# Shaping a minibinder against a Psychrilyobacter DUF952 protein

The target is a DUF952 domain-containing protein from Psychrilyobacter.

Target sequence: MIFHIVDKDYWLSQVSSGEYLTSCLDSEGFIHCSDLHKVTHVANQIYKGVKNLILLCIDEDKVHAEVKWEDLYNLNYDYPHIYGVLNIEAVISIHEFEPNEKGCFSIPNDLI

Starting binder sequence: SEEAAYRLLRRAARNPRLYSEAARRAARRAKRLGLEEELERVFRRVARREGNPDLFFFGQKLLSQ

Computed backbone of the complex, before any changes:
């Protein structure tokens, strides 16, 4: 199971086409994802206080594009990267991902 | 500038042997000028815009040196 954080309105604008892509796919050639262990760290570092986010739960075995677990930036942790557009069928659940009063994120209760 | 910081950060991240010294020198200059928090805010905006959190974490790593 891999996870992707995205703006809700952006996601809704993309799903009508049946595929999902990001600016990172255009610039780096991949869509950045996280495992469950790191997803809140990522959110708290770069999305703190940001509202209207969703968390996509992705079954990497259903992803049509290649999924690579790699550390391109010497961060001492391998993150899953999707090297192509994300086919929507690989998204098995979607969760609202809202910060608390301090702007911090935790794993959604309906995911546990 | 914000675009210049983004381009340097991205080049250094993709080609660390070629651009690491330039990126470290820019980070040291930012520290001397007291601009660490401003540059970190730029890294965060870039990471959000690109959907690539690793650019932010790499930028933090440079500033911590």
């Amino acid at each position: 199971m891999i996870f992707h954080i995205v703006d809700k309105d952006y996601w809704l604008s993309q799903v009508s086409s049946g595929e999902y892509l990001t600016s990172c796919l255009d610039s780096e050639g991949f869509i950045h994802c996280s495992d469950l262990h790191k997803v809140t760290h990522v959110a708290n570092q770069i999305y703190k206080g940001v509202k209207n986010l969703i968390l996509l739960c992705i079954d990497e075995d259903k992803v049509h594009a290649e999924v690579k677990w790699e550390d391109l930036y010497n961060l001492n942790y391998d993150y899953p990267h999707i090297y192509g557009v994300l086919n929507i069928e690989a998204v098995i659940s979607i969760h609202e991902f809202e910060p608390n009063e301090k702007g911090c994120f935790s794993i959604p209760n309906d995911l546990i | 500038s914000e675009e210049a910081a983004y381009r340097l950060l991205r080049r250094a991240a993709r080609n660390p042997r070629l651009y690491s010294e330039a990126a470290r020198r820019a980070a040291r200059r930012a520290k001397r000028l007291g601009l660490e928090e401003e540059l970190e805010r730029v890294f965060r905006r870039v990471a959000r815009r690109e959907g690539n959190p690793d650019l932010f974490f790499f930028g933090q790593k440079l500033l911590s040196q």

Every structure and binding outcome here is a computed prediction, with no experimental measurement behind it.

## Helices 3 and 4 and their neighbours

Would E50D hurt how the binder sticks to the target? No, the prediction is for no real effect. Glu50, on the binder's helix 3, hydrogen-bonds to the target's Ser27 and, backbone to backbone, to Cys24. The shorter aspartate only grazes target Ser23 and Cys24, which suggests those bonds are dispensable. The starting design remains the incumbent, the best so far, on which each step builds.

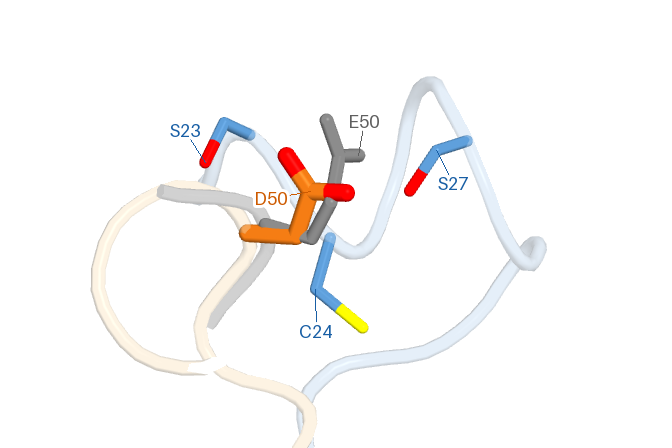
E50D near target Ser23, Cys24 and Ser27, with the old side chain in gray, the new one in orange and target residues in blue. Throughout, dashed lines are the polar contacts of just the one model drawn; only those that persist from model to model count as bonds in the text.

Should we expect F56P to boost binding? No, expect a decline. The binder's Phe56, in helix 4, rests against target Gln45 and Ile46, and with proline the complex has no reliable modelled arrangement. Proline removes the aromatic ring and a backbone hydrogen-bond donor, so lost packing and a disturbed helix are both plausible causes. Phe56 stays.

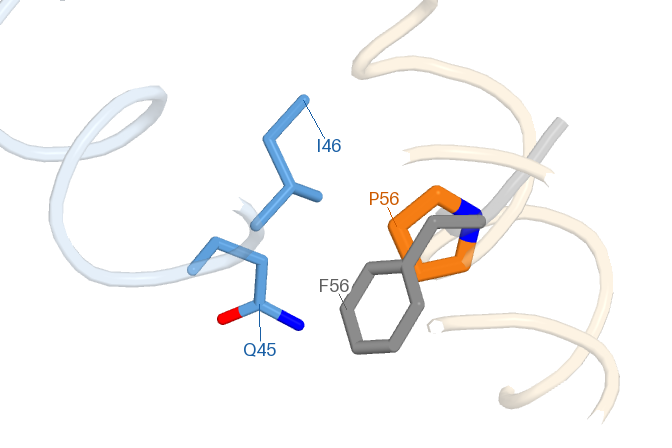
F56P with target Gln45 and Ile46.

Does R10H/R48K improve or worsen binding? Neither; it looks neutral in the model. On binder helix 1, Arg10 contacts target Ser27 and forms a salt bridge with Glu28, whereas histidine touches and hydrogen-bonds to Glu28 alone. On helix 3, Lys48 keeps the arginine's packing against target Ile46 and Tyr47 but loses its bond to the Ile46 backbone. The missing polar links seem to matter little, and the incumbent stands.

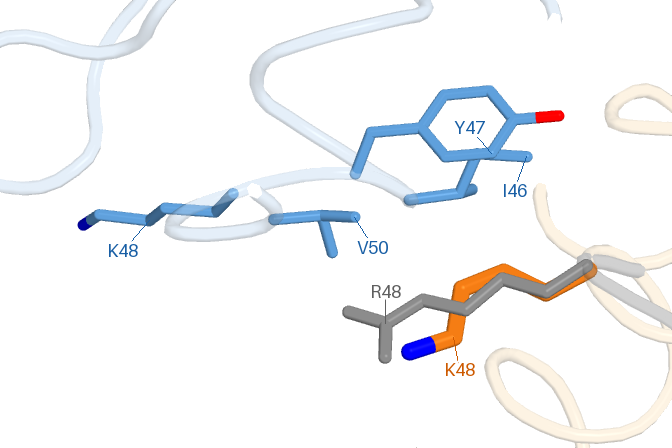
R48K with target Ile46, Tyr47, Lys48 and Val50.

## The loop before helix 4

Is N52V/L55I a help, a hindrance or neither? Neither, by the prediction. The binder's loop residue Asn52 touches target Cys24 and hydrogen-bonds to Tyr73; valine cannot make that bond and merely brushes His32. In helix 4, Ile55 sits against target Tyr73 as leucine did. Binder Ala12 and Pro16 pick up contacts around that tyrosine while Ala13 and Arg14 lose theirs, so gains may offset losses. Neither mutation is kept.

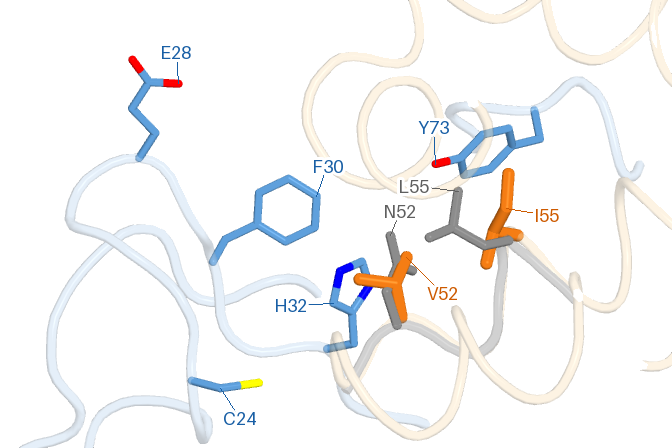
N52V/L55I with target Cys24, Glu28, Phe30, His32 and Tyr73.

After R44I/G51T, does the binder hold on more or less avidly? Its predicted binding is about the same. Isoleucine preserves the packing of binder Arg44, in helix 3, on target Ile46 but cannot hydrogen-bond to the Gln45 backbone. In the loop, Thr51 reaches target Thr22, where glycine only skimmed Cys24 and His32. The exchange looks even, and the incumbent stays.

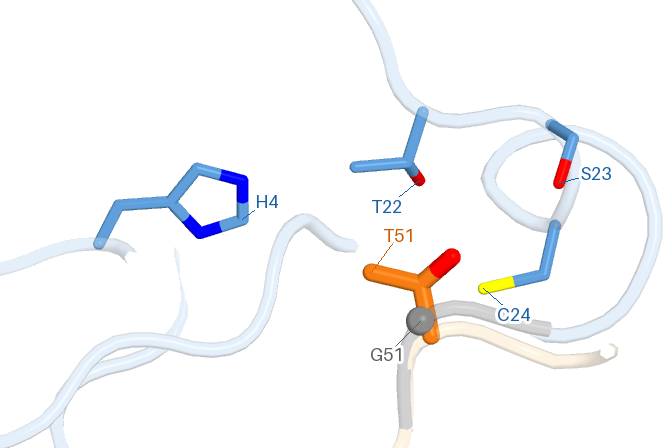
G51T with target His4, Thr22, Ser23 and Cys24.

Would N52H hurt binding? No, it likely has no real effect. Histidine keeps the binder asparagine's contact with target Cys24 and its bond to Tyr73, and the ring also lies against Glu28, Phe30 and Tyr73. Touching more of the target brings no computed benefit here, so Asn52 remains.

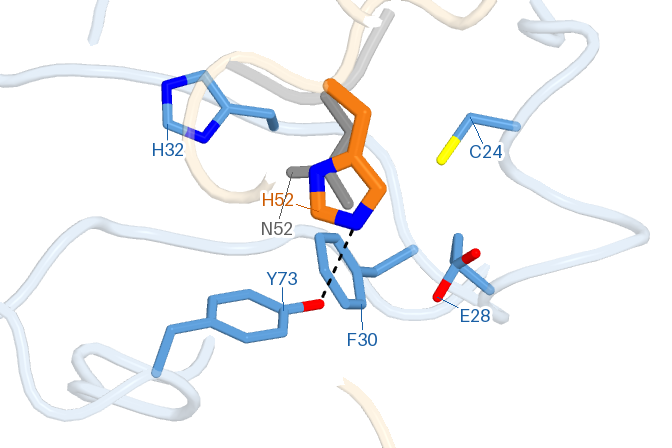
N52H with target Cys24, Glu28, Phe30, His32 and Tyr73.

## Helix 2 and the target's Tyr73 loop

Should we expect S20K to boost binding? Yes, a large boost is predicted. Ser20, on binder helix 2, has no lasting contact with the target. Lysine lays its long side chain against target Tyr73 and hydrogen-bonds to Asn74 and the backbone of Leu72.

The pose shifts too: binder Pro16 and Tyr19 settle onto Tyr73 as Ala13 leaves it, and Arg14 moves its salt bridge from target Glu28 to Asp26. The gain probably comes from bringing helix 2 into the interface. This design becomes the incumbent.

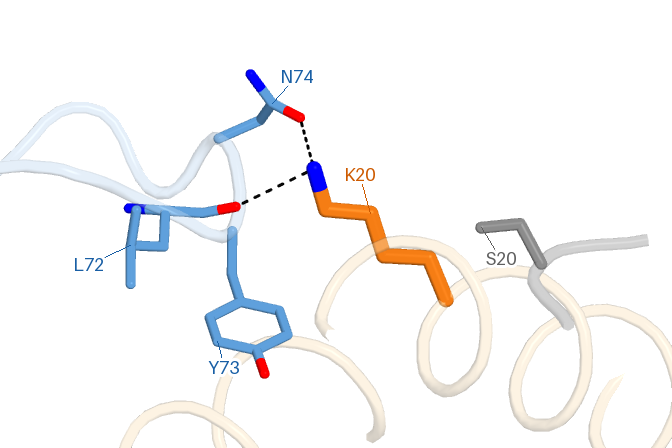
S20K with target Leu72, Tyr73 and Asn74, the old binder laid onto the new pose.

Does P16V/E50K improve or worsen binding? It improves it, according to the model. Binder Val16 lies against target Leu72 and Tyr73, as proline did. Glu50 by now hardly reaches target Cys24, while Lys50 forms a salt bridge with Asp26. Binder Arg14 gives up its own bridge to Asp26, and Lys20 loses its bond to Asn74. A positive charge may suit this acidic loop, and valine may suit helix 2, but their effects cannot be separated. Both are carried forward.

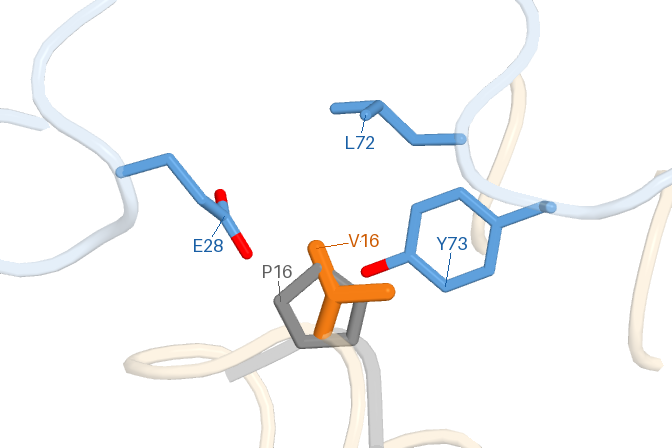
P16V with target Glu28, Leu72 and Tyr73.

Is K20M a help, a hindrance or neither? Neither, really, as computed. Methionine still leans on target Tyr73 but lacks the lysine's bond to the Leu72 backbone. That suggests binder position 20 chiefly needs length and a surface to pack with, more than a charge. The incumbent keeps Lys20.

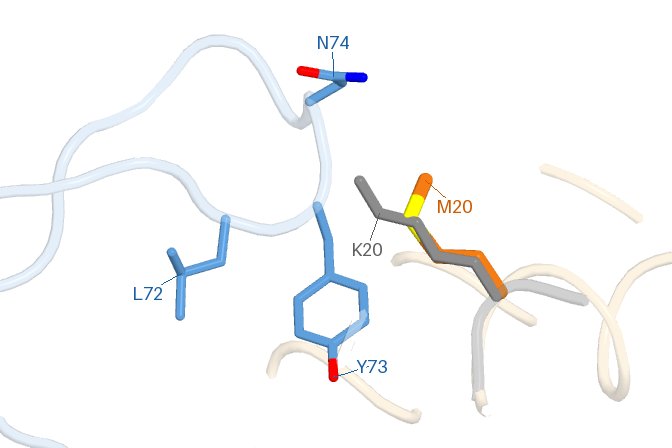
K20M with target Leu72, Tyr73 and Asn74.

## Around the target's Gln45 and Ile46

After F56D/F57Y, does the binder hold on more or less avidly? Far less avidly, the model says. Binder Asp56 hydrogen-bonds to target Gln45 but gives up the phenylalanine's packing there and on Ile46. Its helix 4 neighbour Phe57 fits against target His41, Val42, Gln45 and Leu75; tyrosine keeps only Leu75. Binder Arg44 also comes off Ile46, and Lys61 loses its bond to the Asn74 backbone. Added polarity appears to suit this patch poorly, though either mutation could be responsible. The pair is dropped.

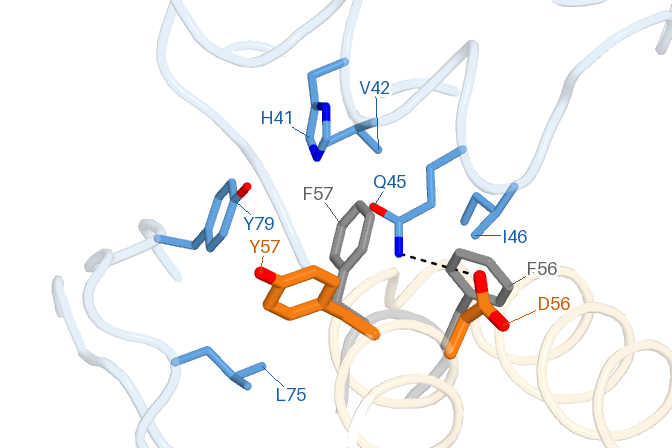
F56D/F57Y with target His41, Val42, Gln45, Ile46, Leu75 and Tyr79.

Would N52Y hurt binding? No real effect is predicted. In this incumbent, binder Asn52 only skims target Phe30, His32 and Tyr73, while tyrosine packs against Phe30 and His32. With histidine also neutral, this loop position seems to tolerate rings without rewarding them. The incumbent is unchanged.

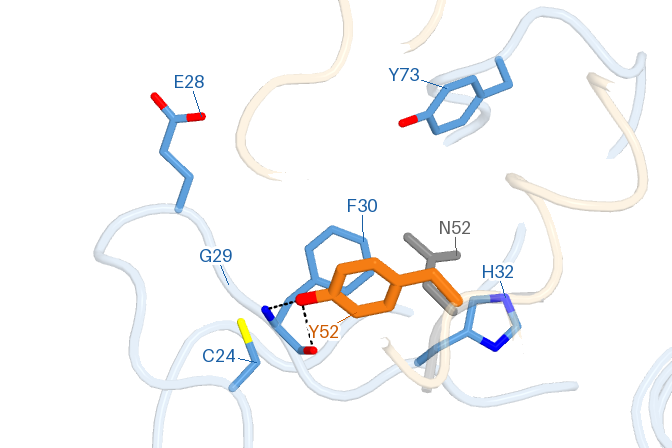
N52Y with target Cys24, Glu28, Gly29, Phe30, His32 and Tyr73.

Should we expect V16A/F57V to boost binding? No, expect a steep decline. Binder Ala16 loses target Leu72 and scarcely meets Tyr73, and Val57 retains only Leu75 of the phenylalanine's partners. Binder Tyr19 also leaves Tyr73, although Arg17 moves in there. Shrinking both side chains probably leaves separate patches underfilled, and neither mutation is kept.

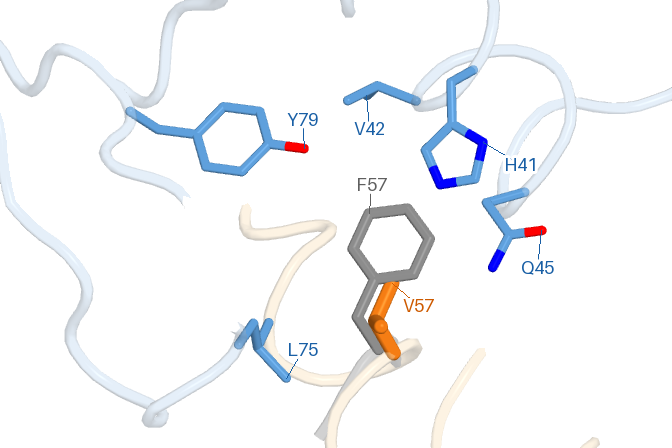
F57V with target His41, Val42, Gln45, Leu75 and Tyr79.

Does A47Q/R49M improve or worsen binding? It worsens it greatly in the prediction. On binder helix 3, Gln47 presses on target Ile46, which alanine only brushed, and Met49 grazes Cys24 where arginine grazed Ser23. Those contacts alone do not explain the drop. Nearby, however, binder Arg44 loses its packing on Ile46, Arg48 its bond to that residue's backbone, and Phe56 its contact with Gln45. The larger glutamine may crowd its neighbours, but it is not tested alone. The incumbent stands.

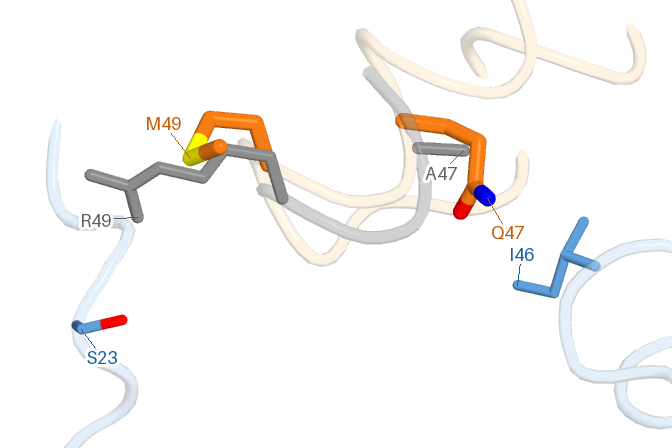
A47Q/R49M with target Ser23 and Ile46.

Is Y19V/Q60Y a help, a hindrance or neither? A hindrance, by the computation. On binder helix 2, Val19 still meets target Tyr73, though with a smaller side chain. On helix 4, Gln60 hydrogen-bonds to target Gln45, while tyrosine finds no stable partner. Either change could account for the decline, which comes despite a new salt bridge from binder Lys50 to target Glu28. Both are discarded.

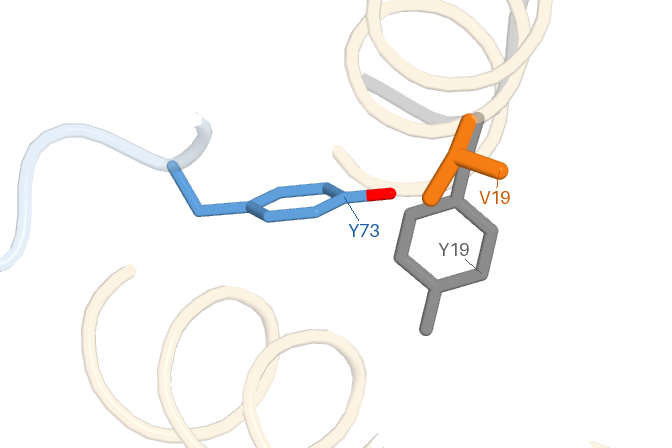
Y19V with target Tyr73.

## The target's His32 and the surface beside it

After G51V, does the binder hold on more or less avidly? Apparently neither; modelled binding is essentially unchanged. The binder's Gly51 lightly touches target Cys24, His32 and Tyr47. Valine comes near His4, Thr22, Ser23, His32 and Tyr47 without fitting snugly against any. There seems to be room here but little to gain, so glycine stays.

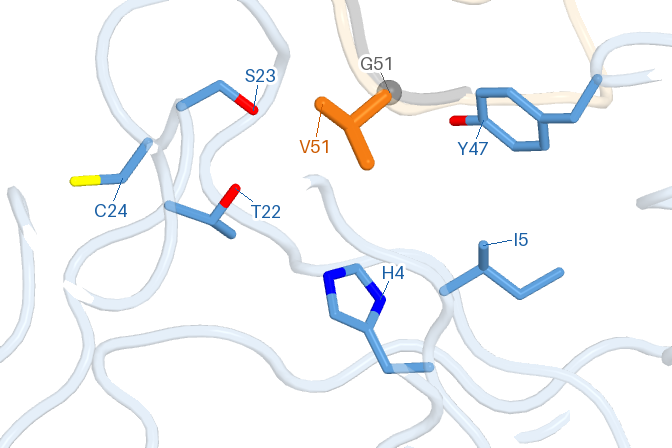
G51V with target His4, Ile5, Thr22, Ser23, Cys24 and Tyr47.

Would R44Y/F57V hurt binding? Yes, it is predicted to hurt. Binder Tyr44 keeps the arginine's packing on target Ile46 and bonds to the backbone of Ile46 instead of Gln45. Val57 again holds only target Leu75, and binder Phe56 slips off Gln45. Since position 44 keeps much of its role, the missing ring at 57 is the likelier cause, though this is an inference. The incumbent remains.

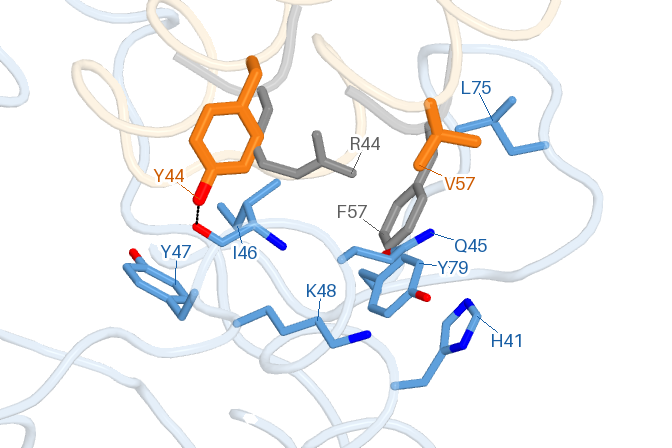
R44Y/F57V with target His41, Gln45, Ile46, Tyr47, Lys48, Leu75 and Tyr79.

Should we expect D54Y to boost binding? No, a large decline is predicted. Asp54, on binder helix 4, hydrogen-bonds to target His32 and nestles against Tyr73 and Leu75. Tyrosine reaches further, adding contacts with Asp71 and Tyr79 and bonds to Asp71 and the backbones of Glu70 and Tyr77. Yet the His32 bond disappears, and binder Phe57 loses Leu75. The site probably prefers an acid to a bulky ring, however much the ring touches. The mutation is dropped.

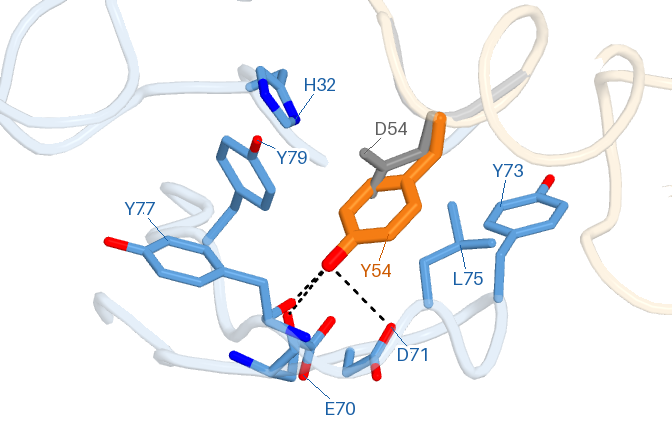
D54Y with target His32, Glu70, Asp71, Tyr73, Leu75, Tyr77 and Tyr79.

Does D54E improve or worsen binding? It improves it in the model. Binder Glu54 keeps the bond to target His32, adds one to His81, and packs against His32, Tyr73, Leu75 and Tyr79. The extra methylene seems to place the carboxylate within better reach of both histidines. Binder Lys20 also regains its bond to target Asn74. This is the new incumbent.

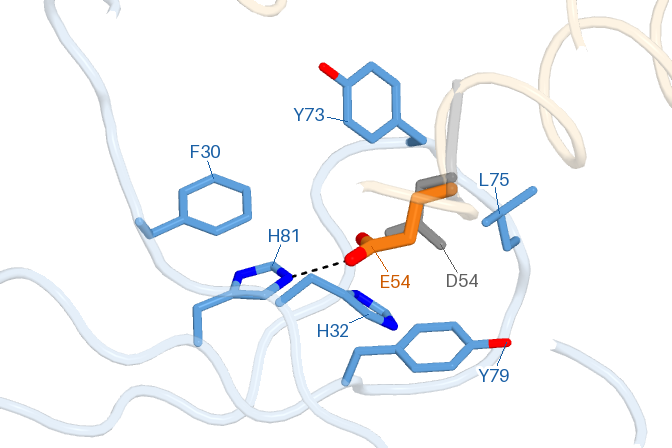
D54E with target Phe30, His32, Tyr73, Leu75, Tyr79 and His81.

Is A47G/F56W a help, a hindrance or neither? A hindrance, the prediction says. Binder Ala47 now packs on target Ile46, which glycine hardly reaches, while Trp56 keeps the phenylalanine's contacts with Gln45 and Ile46. Binder Arg44 loses its hold on both, and Phe57 leaves His41. Glycine may loosen helix 3, or tryptophan may push its neighbours aside. Neither is kept.

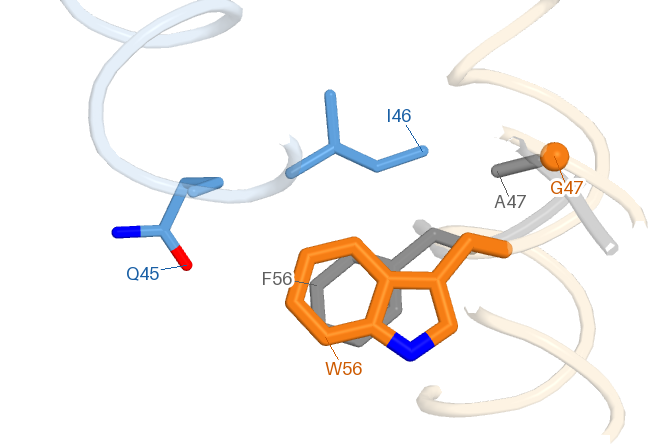
A47G/F56W with target Gln45 and Ile46.

## What this target wants from a binder

The best design carries P16V/S20K/E50K/D54E. It is predicted to bind far better than the starting design, and its interface is modelled with confidence.

Final binder sequence: SEEAAYRLLRRAARNVRLYKEAARRAARRAKRLGLEEELERVFRRVARRKGNPELFFFGQKLLSQ

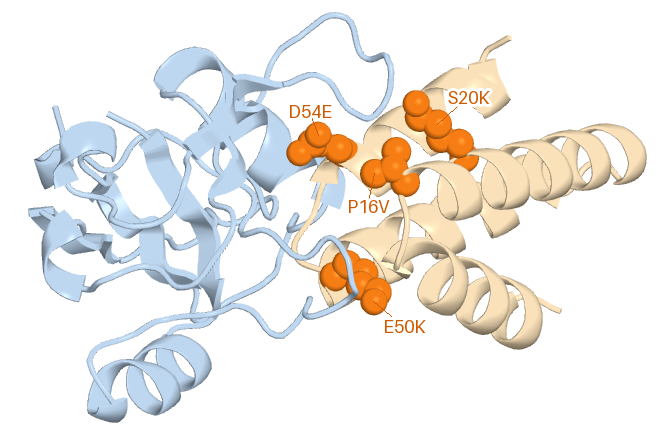
The whole final complex, with the target in pale blue, the binder in pale orange and side chains that differ from the start as orange spheres.

The predictions favor surrounding the target's Tyr73, using binder Val16, Tyr19 and Lys20 from helix 2 and Leu55 and Phe58 from helix 4, with Lys61 bonding to the Asn74 backbone. Position 20 wants a long side chain, and methionine does about as well as lysine. At binder position 54, they favor glutamate, which reaches target His32 and His81.

Against the target's helix from His41 to Ile46, they favor keeping binder Pro53, Phe56 and Phe57, flanked by Arg44, a small Ala47 and Arg48. Binder positions 51 and 52 look permissive. Lysine at 50 is acceptable, but its benefit is not isolated, and in the final model it rests on target Cys24 without the Asp26 salt bridge.

The clearest things to avoid are proline at binder position 56 and tyrosine at 54. Every design that replaces Ala47 or Phe57 also fares worse, though always with a second mutation present. Throughout, the predictions favor side chains that fit without displacing their neighbours over those that simply touch more of the target.